# Substitutions in a minibinder against a HEPN domain-containing protein

The target is a HEPN domain-containing protein from Actinomycetes.

Target sequence: MTWQPGCDTIAELLAGGDLEQVAADERLARRMLEDAGRHLDTGRTASKSDDLAGAYQLAYDALRKSAASLLAVQGLRATSRGGHVAVQQAVNAQFATTVRVFRAFGRIRRARNSFEYPESDTGGPTADDVDDALTVAGESHAAAMTILDKQLLTPWTTP

Starting binder: MSLSPEEREELRKILQALYDYGKENGDPMLAHSKKLMLAFVDEGLEDLIADFFFDDDDDDDDD

All structures and binding effects here come from computer modelling, with nothing measured experimentally.

## Helix 2 and the loop beyond it

Round 1 puts K35L/E43F/A50V into the starting binder, and computed binding goes down. L35 keeps the lysine's contact with target L152, while V50 retains a backbone hydrogen bond to target T98 and also reaches R103. F43 still lies against target K150 but cannot form the glutamate's salt bridge. That lost charge pair is a plausible cause, though the substitutions are not separated.

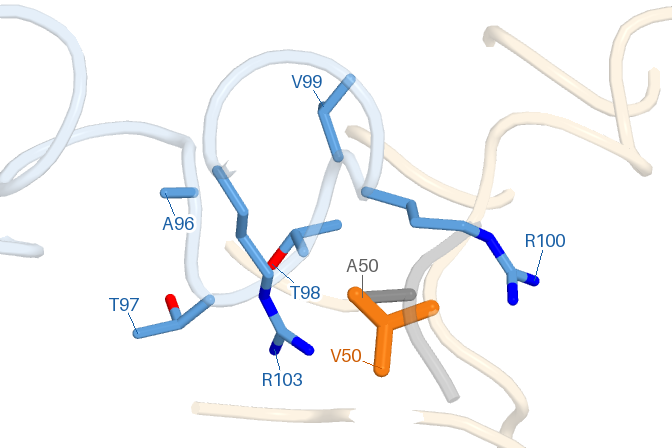
A50V near target T98, R100 and R103, with the old side chain gray, the new one orange and target residues blue. These views use one predicted model apiece and draw its polar contacts as dashes; only those that persist from model to model count as bonds in the text.

Round 2, F40Y, gives a large predicted loss. Binder F40 sits on helix 2 against target V99, A143 and T146, and with tyrosine the complex cannot be placed reliably. This mostly nonpolar patch probably lacks the room or the hydrogen-bond partner for an added hydroxyl.

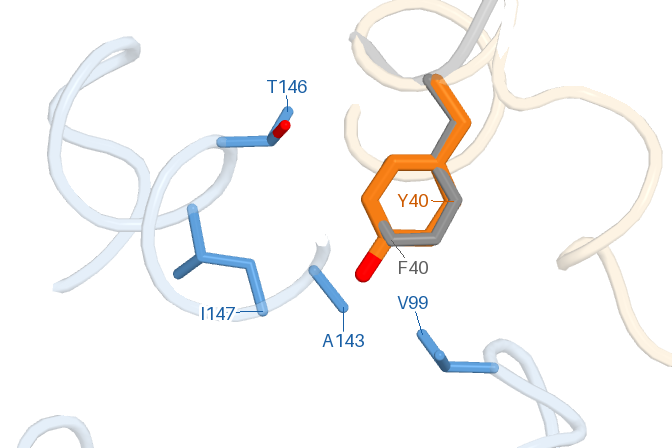
F40Y beside target V99, A143, T146 and I147.

In round 3, I49T is predicted to bind worse. The loop isoleucine only grazes target T98 and R100, whereas threonine bonds to R100 through its backbone. Farther away, binder H32 loses its hydrogen bond to target Q4, and binder P28 and L36 let go of target M1 and L152, respectively. Those losses may outweigh the new contacts.

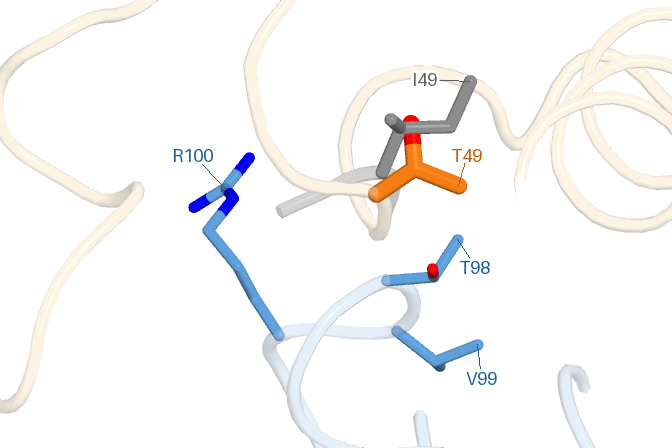
I49T alongside target T98, V99 and R100.

## The acidic tail

Round 4 tries D59P, and computed binding is about unchanged. The aspartate has no lasting partner and proline merely brushes target R110, so there seems to be little at stake here.

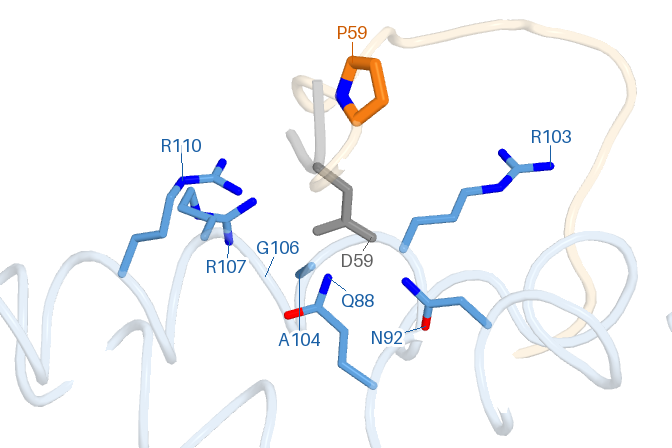
D59P with target R103, R107 and R110 among the surrounding residues.

D61E, in round 5, is predicted to be tolerated, without a gain. Binder D61 forms a salt bridge with target R110, while the longer glutamate finds no stable contact. The bridge apparently contributes little, as is common for exposed charges on flexible tails. The starting design remains the current lead.

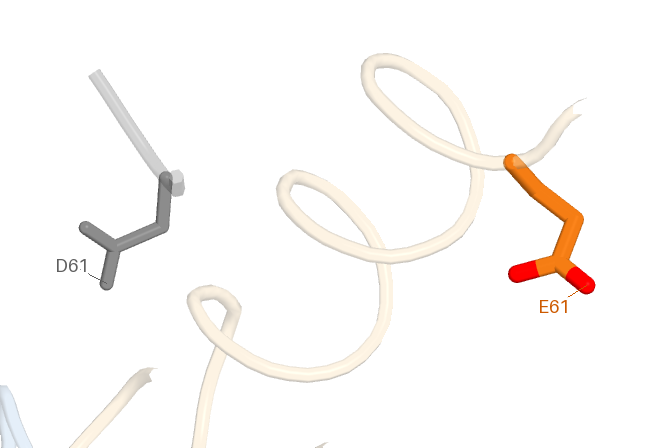
D61E, with the old binder overlaid on the new pose and no target residue near enough to draw.

## The central contacts and adjoining loop

Round 6 combines E43F/L48F/I49Q for a large predicted loss. In the current lead, binder E43 pairs with target K150, and binder L48 rests on target E139 while bonding backbone to backbone with R100. Binder I49 is peripheral. The variant has no dependable bound structure, so the damage cannot be traced to any one substitution.

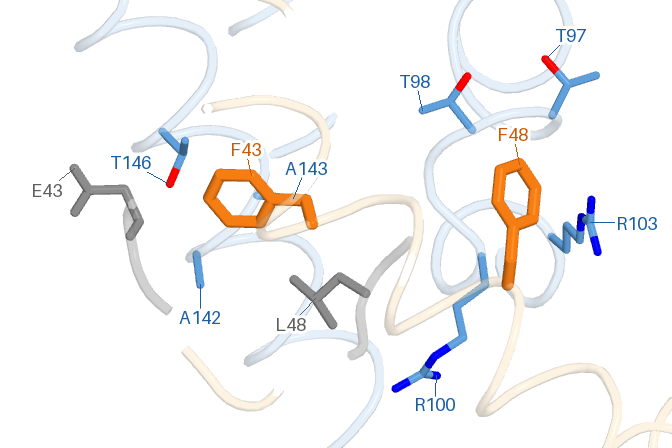
L48F and E43F overlaid on the earlier design's pose, near target R100, A142, A143 and T146.

With L36Y in round 7, computed binding goes down. The leucine nestles among target W3, T98, V99, I147 and L152. Tyrosine reaches target F95 and hydrogen-bonds to the L152 backbone, but gives up W3 and V99, and binder M29 comes away from target Q4 and P5. The larger ring may be shifting the helix.

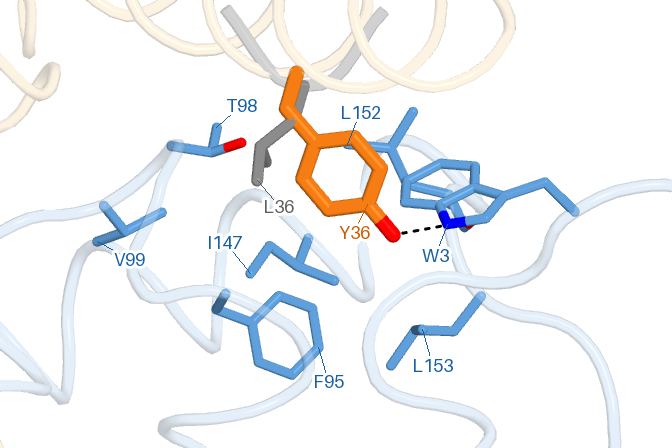
L36Y among target W3, F95, T98, V99, I147 and L152.

Round 8, D51L, is predicted to be severely damaging. Neither side chain holds a steady contact with the target, so direct contacts do not explain the result. The effect may be indirect, since binder H32 loses its hydrogen bond to target Q4 and binder D42 its salt bridge with target K150.

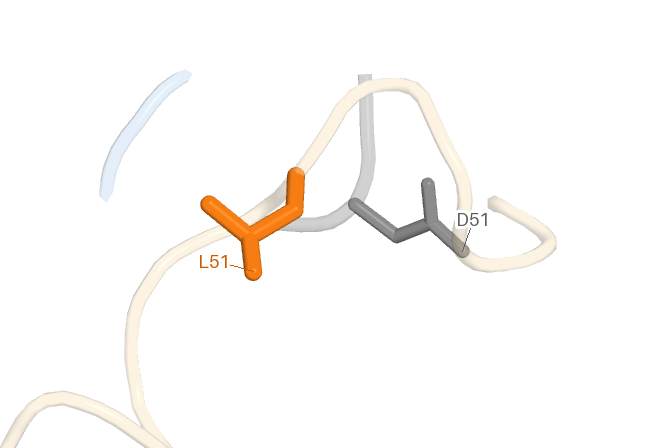
D51L, with no target residue close enough to show.

## Helix 2 and the target's N-terminus

Round 9 makes H32Q, a predicted gain. Histidine lies against target M1, W3, Q4 and P5 and hydrogen-bonds to the Q4 backbone. Glutamine stays against W3 and Q4 and bonds to the backbones of both target T2 and Q4. Its flexible amide, which can donate and accept hydrogen bonds, seems a better match for this exposed main chain. The H32Q design becomes the current lead.

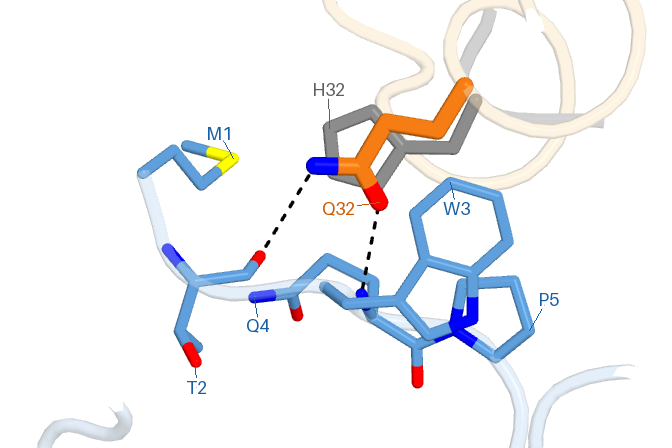
H32Q against target M1, T2, W3, Q4 and P5.

Adding M29E/K35M/A39G in round 10 yields a design predicted to bind worse. Binder position 29 still touches target Q4 and P5, and position 35 still meets target L152. G39, however, only skims target T146 and K150, where alanine rested on K150. Glycine also tends to destabilize helices, which could contribute, but its effect is not isolated.

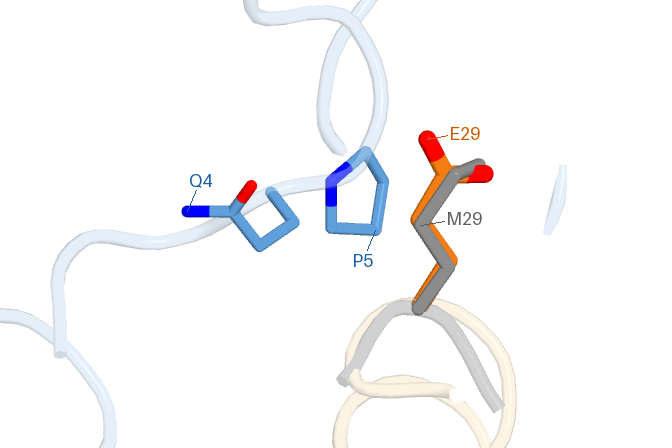
M29E next to target Q4 and P5.

In round 11, Q32V/K35I/A50W sends computed binding sharply down, and no trustworthy complex emerges. Valine cannot reproduce the glutamine's side-chain bonds to target T2 and Q4. Isoleucine puts a branched residue where lysine met target L152, and tryptophan adds considerable bulk where alanine sat against target T98. Any of these could matter.

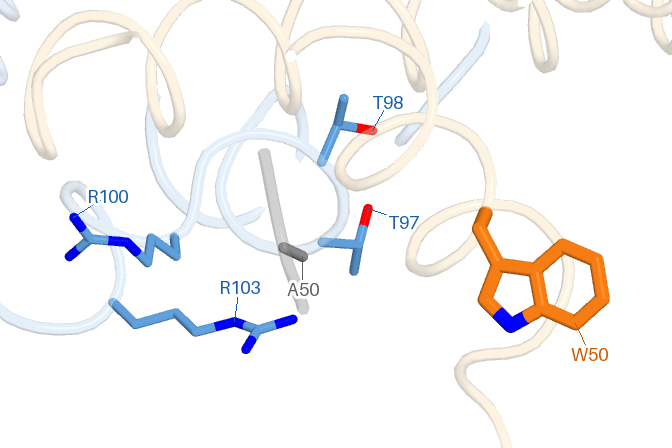
A50W superimposed on the earlier design's pose, with target T97, T98, R100 and R103.

Round 12 tests Q32Y alone, and the predicted loss is large. Tyrosine covers target M1, W3, Q4 and P5 and keeps the hydrogen bond to T2, but drops the one to Q4. Binder L36 also loses target L152. A well-placed polar group appears to count for more here than broad surface coverage.

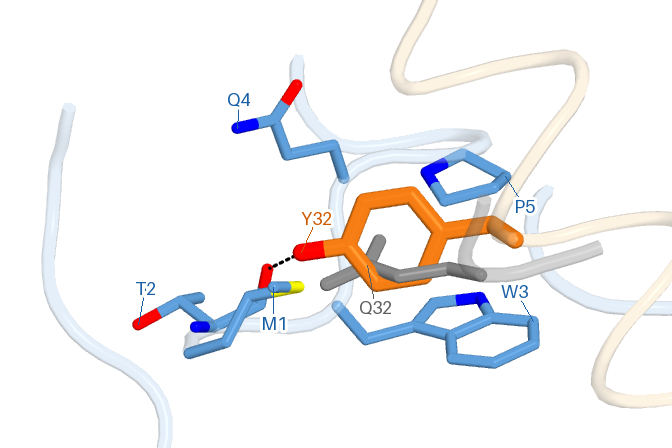
Q32Y beside the target stretch from M1 to P5.

## The hydrophobic patch and its borders

Q32E/L36I/F40D, in round 13, is predicted to bind far worse, with no reliable binding arrangement. Glutamate lacks the hydrogen-bond donor that glutamine offers the target backbone at T2 and Q4, and isoleucine reshapes the side chain facing target W3 and I147. Aspartate puts a charge where phenylalanine met target V99 and A143. Burying that charge is probably costly, though its share of the loss is unknown.

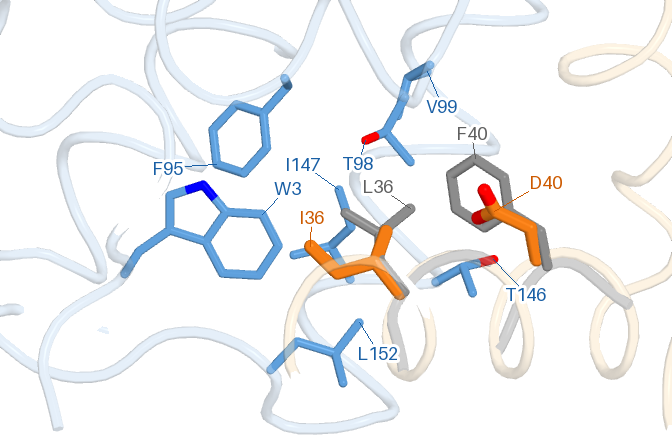
L36I and F40D placed on the earlier design's pose, among target W3, V99, T146, I147 and L152.

Round 14 brings L48V and a predicted loss. Like leucine, valine bonds through its backbone to target R100 and touches E139. The contacts are the same, so they leave the decline unexplained.

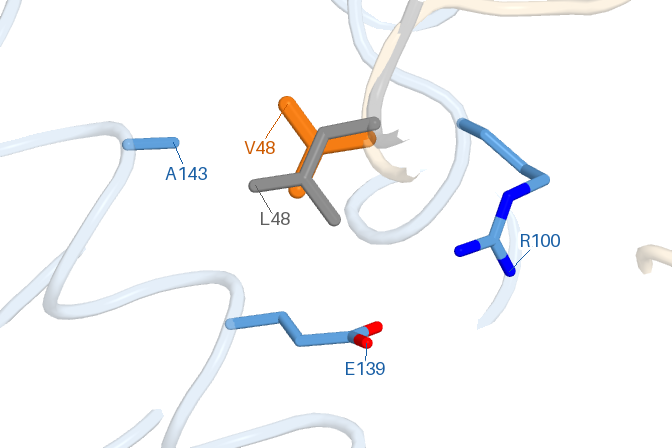
L48V near target R100, E139 and A143.

Round 15 introduces L36V/D57S/D61E, and computed binding goes up. V36 keeps target W3, T98, I147 and L152 while giving up F95 and V99. Binder S33 now touches and hydrogen-bonds to target T98, and binder A50 reaches target T97, although binder A39 and E43 lose their contacts with target K150 and T146, respectively.

In the tail, position 57 has no steady partner before or after, and position 61, unengaged in the H32Q design, now lightly touches target R110. The smaller valine may let the helix settle toward target T98, but it is never tested alone. All three substitutions join H32Q in the current lead.

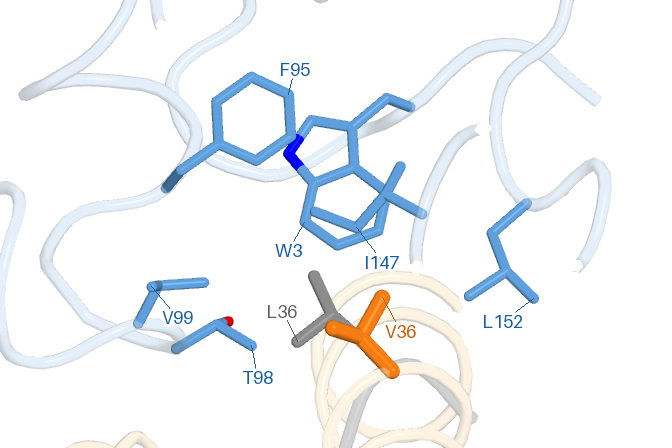
L36V surrounded by target W3, F95, T98, V99, I147 and L152.

For round 16, M29V/S33D/E43D is predicted to be highly damaging. V29 keeps target Q4 but loses P5. D33 still bonds to target T98, and D43 retains the salt bridge to target K150 while adding a hydrogen bond to T146. Elsewhere, binder V36 loses target I147 and binder D62 its bridge to target R109. Aspartate is a poor helix former and costly to bury, which may matter even when local bonds survive.

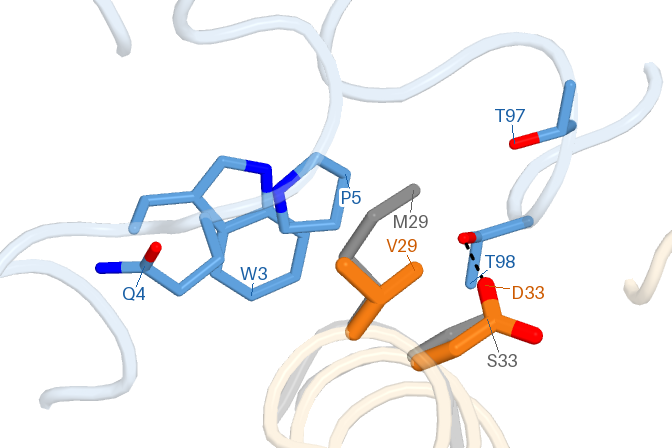
S33D and M29V with target W3, Q4, P5, T97 and T98.

Round 17 takes M29V by itself, and computed binding stays about level. Valine touches target Q4 and P5 just as methionine does. This suggests that the previous loss involves S33D, E43D or the combination. The current lead keeps M29.

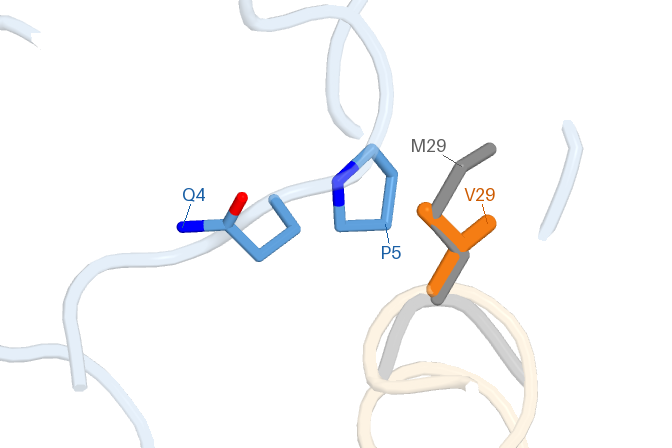
M29V facing target Q4 and P5.

## The loop after helix 2

With L45P in round 18, the design is predicted to bind much worse. Leucine rests on target A142, and the proline variant yields no credible complex. Proline restricts the backbone and removes its amide hydrogen, so it may distort the loop leading to the bonds with target R100 and T98.

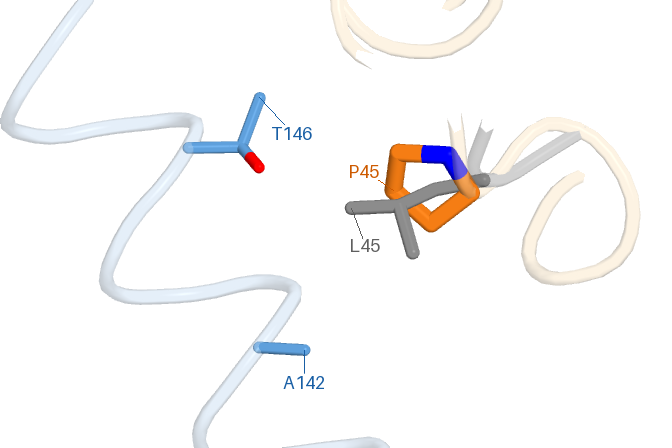
L45P by target A142 and T146.

Round 19, D51R, is predicted to be tolerated but brings no gain, and it is not kept. Aspartate makes only glancing contact with target R103, arginine has no regular partner, and binder D62 loses its salt bridge to target R109. Set beside D51L, this hints that polarity matters more here than the sign of the charge, although the two are tested in different leads.

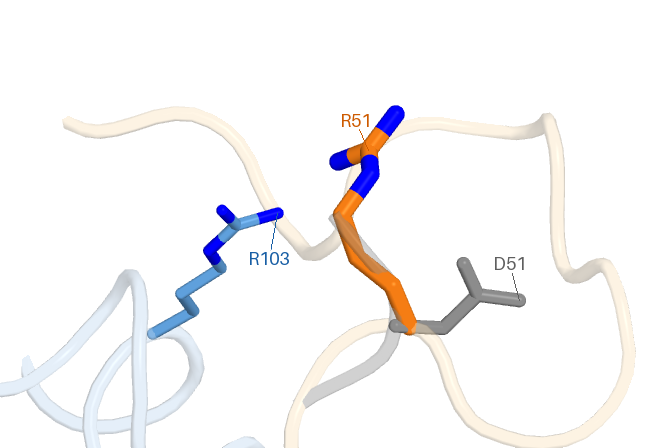
D51R near target R103.

## What the target wants from a binder

The best design overall comes from round 15, carries H32Q/L36V/D57S/D61E, and is predicted to bind better than the start, with a confidently modelled interface.

Final binder: MSLSPEEREELRKILQALYDYGKENGDPMLAQSKKVMLAFVDEGLEDLIADFFFDDSDDDEDD

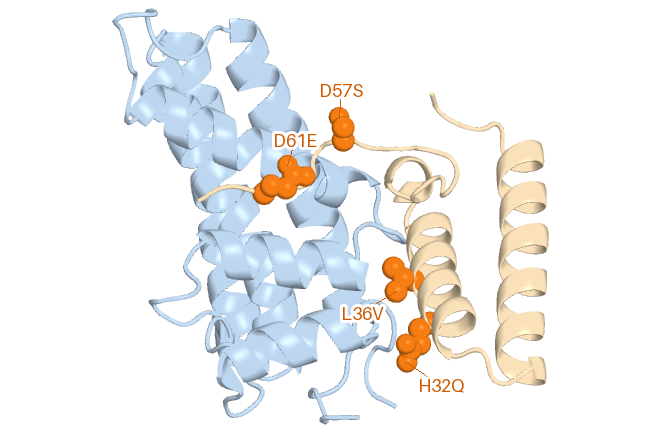
The final complex, with the target pale blue, the binder pale orange and side chains that differ from the start as orange spheres.

The predictions favor a helix with a closely fitted nonpolar center. That means phenylalanine at binder position 40, against target V99, A143, T146 and I147, and a modest aliphatic residue at binder position 36, where valine belongs to the best combination. Tyrosine is disfavored at both.

Around that center, they favor polar partners. Glutamine at binder position 32, bonding to the backbone of target T2 and Q4, is the only substitution with a predicted gain on its own. The best design also pairs binder S33 with target T98 and binder E43 with target K150. Every variant that replaces either has lower computed binding, though always alongside other changes.

In the loop, the favored arrangement has binder D47, L48 and A50 making backbone hydrogen bonds to target R100 and T98, with leucines at binder positions 45 and 48 and a polar residue at 51. Proline at 45, valine at 48 and leucine at 51 are the ones to avoid. Binder position 29 and the acidic tail look more forgiving, and the tail's salt bridges to target R109 and R110 can come and go with little change in predicted binding.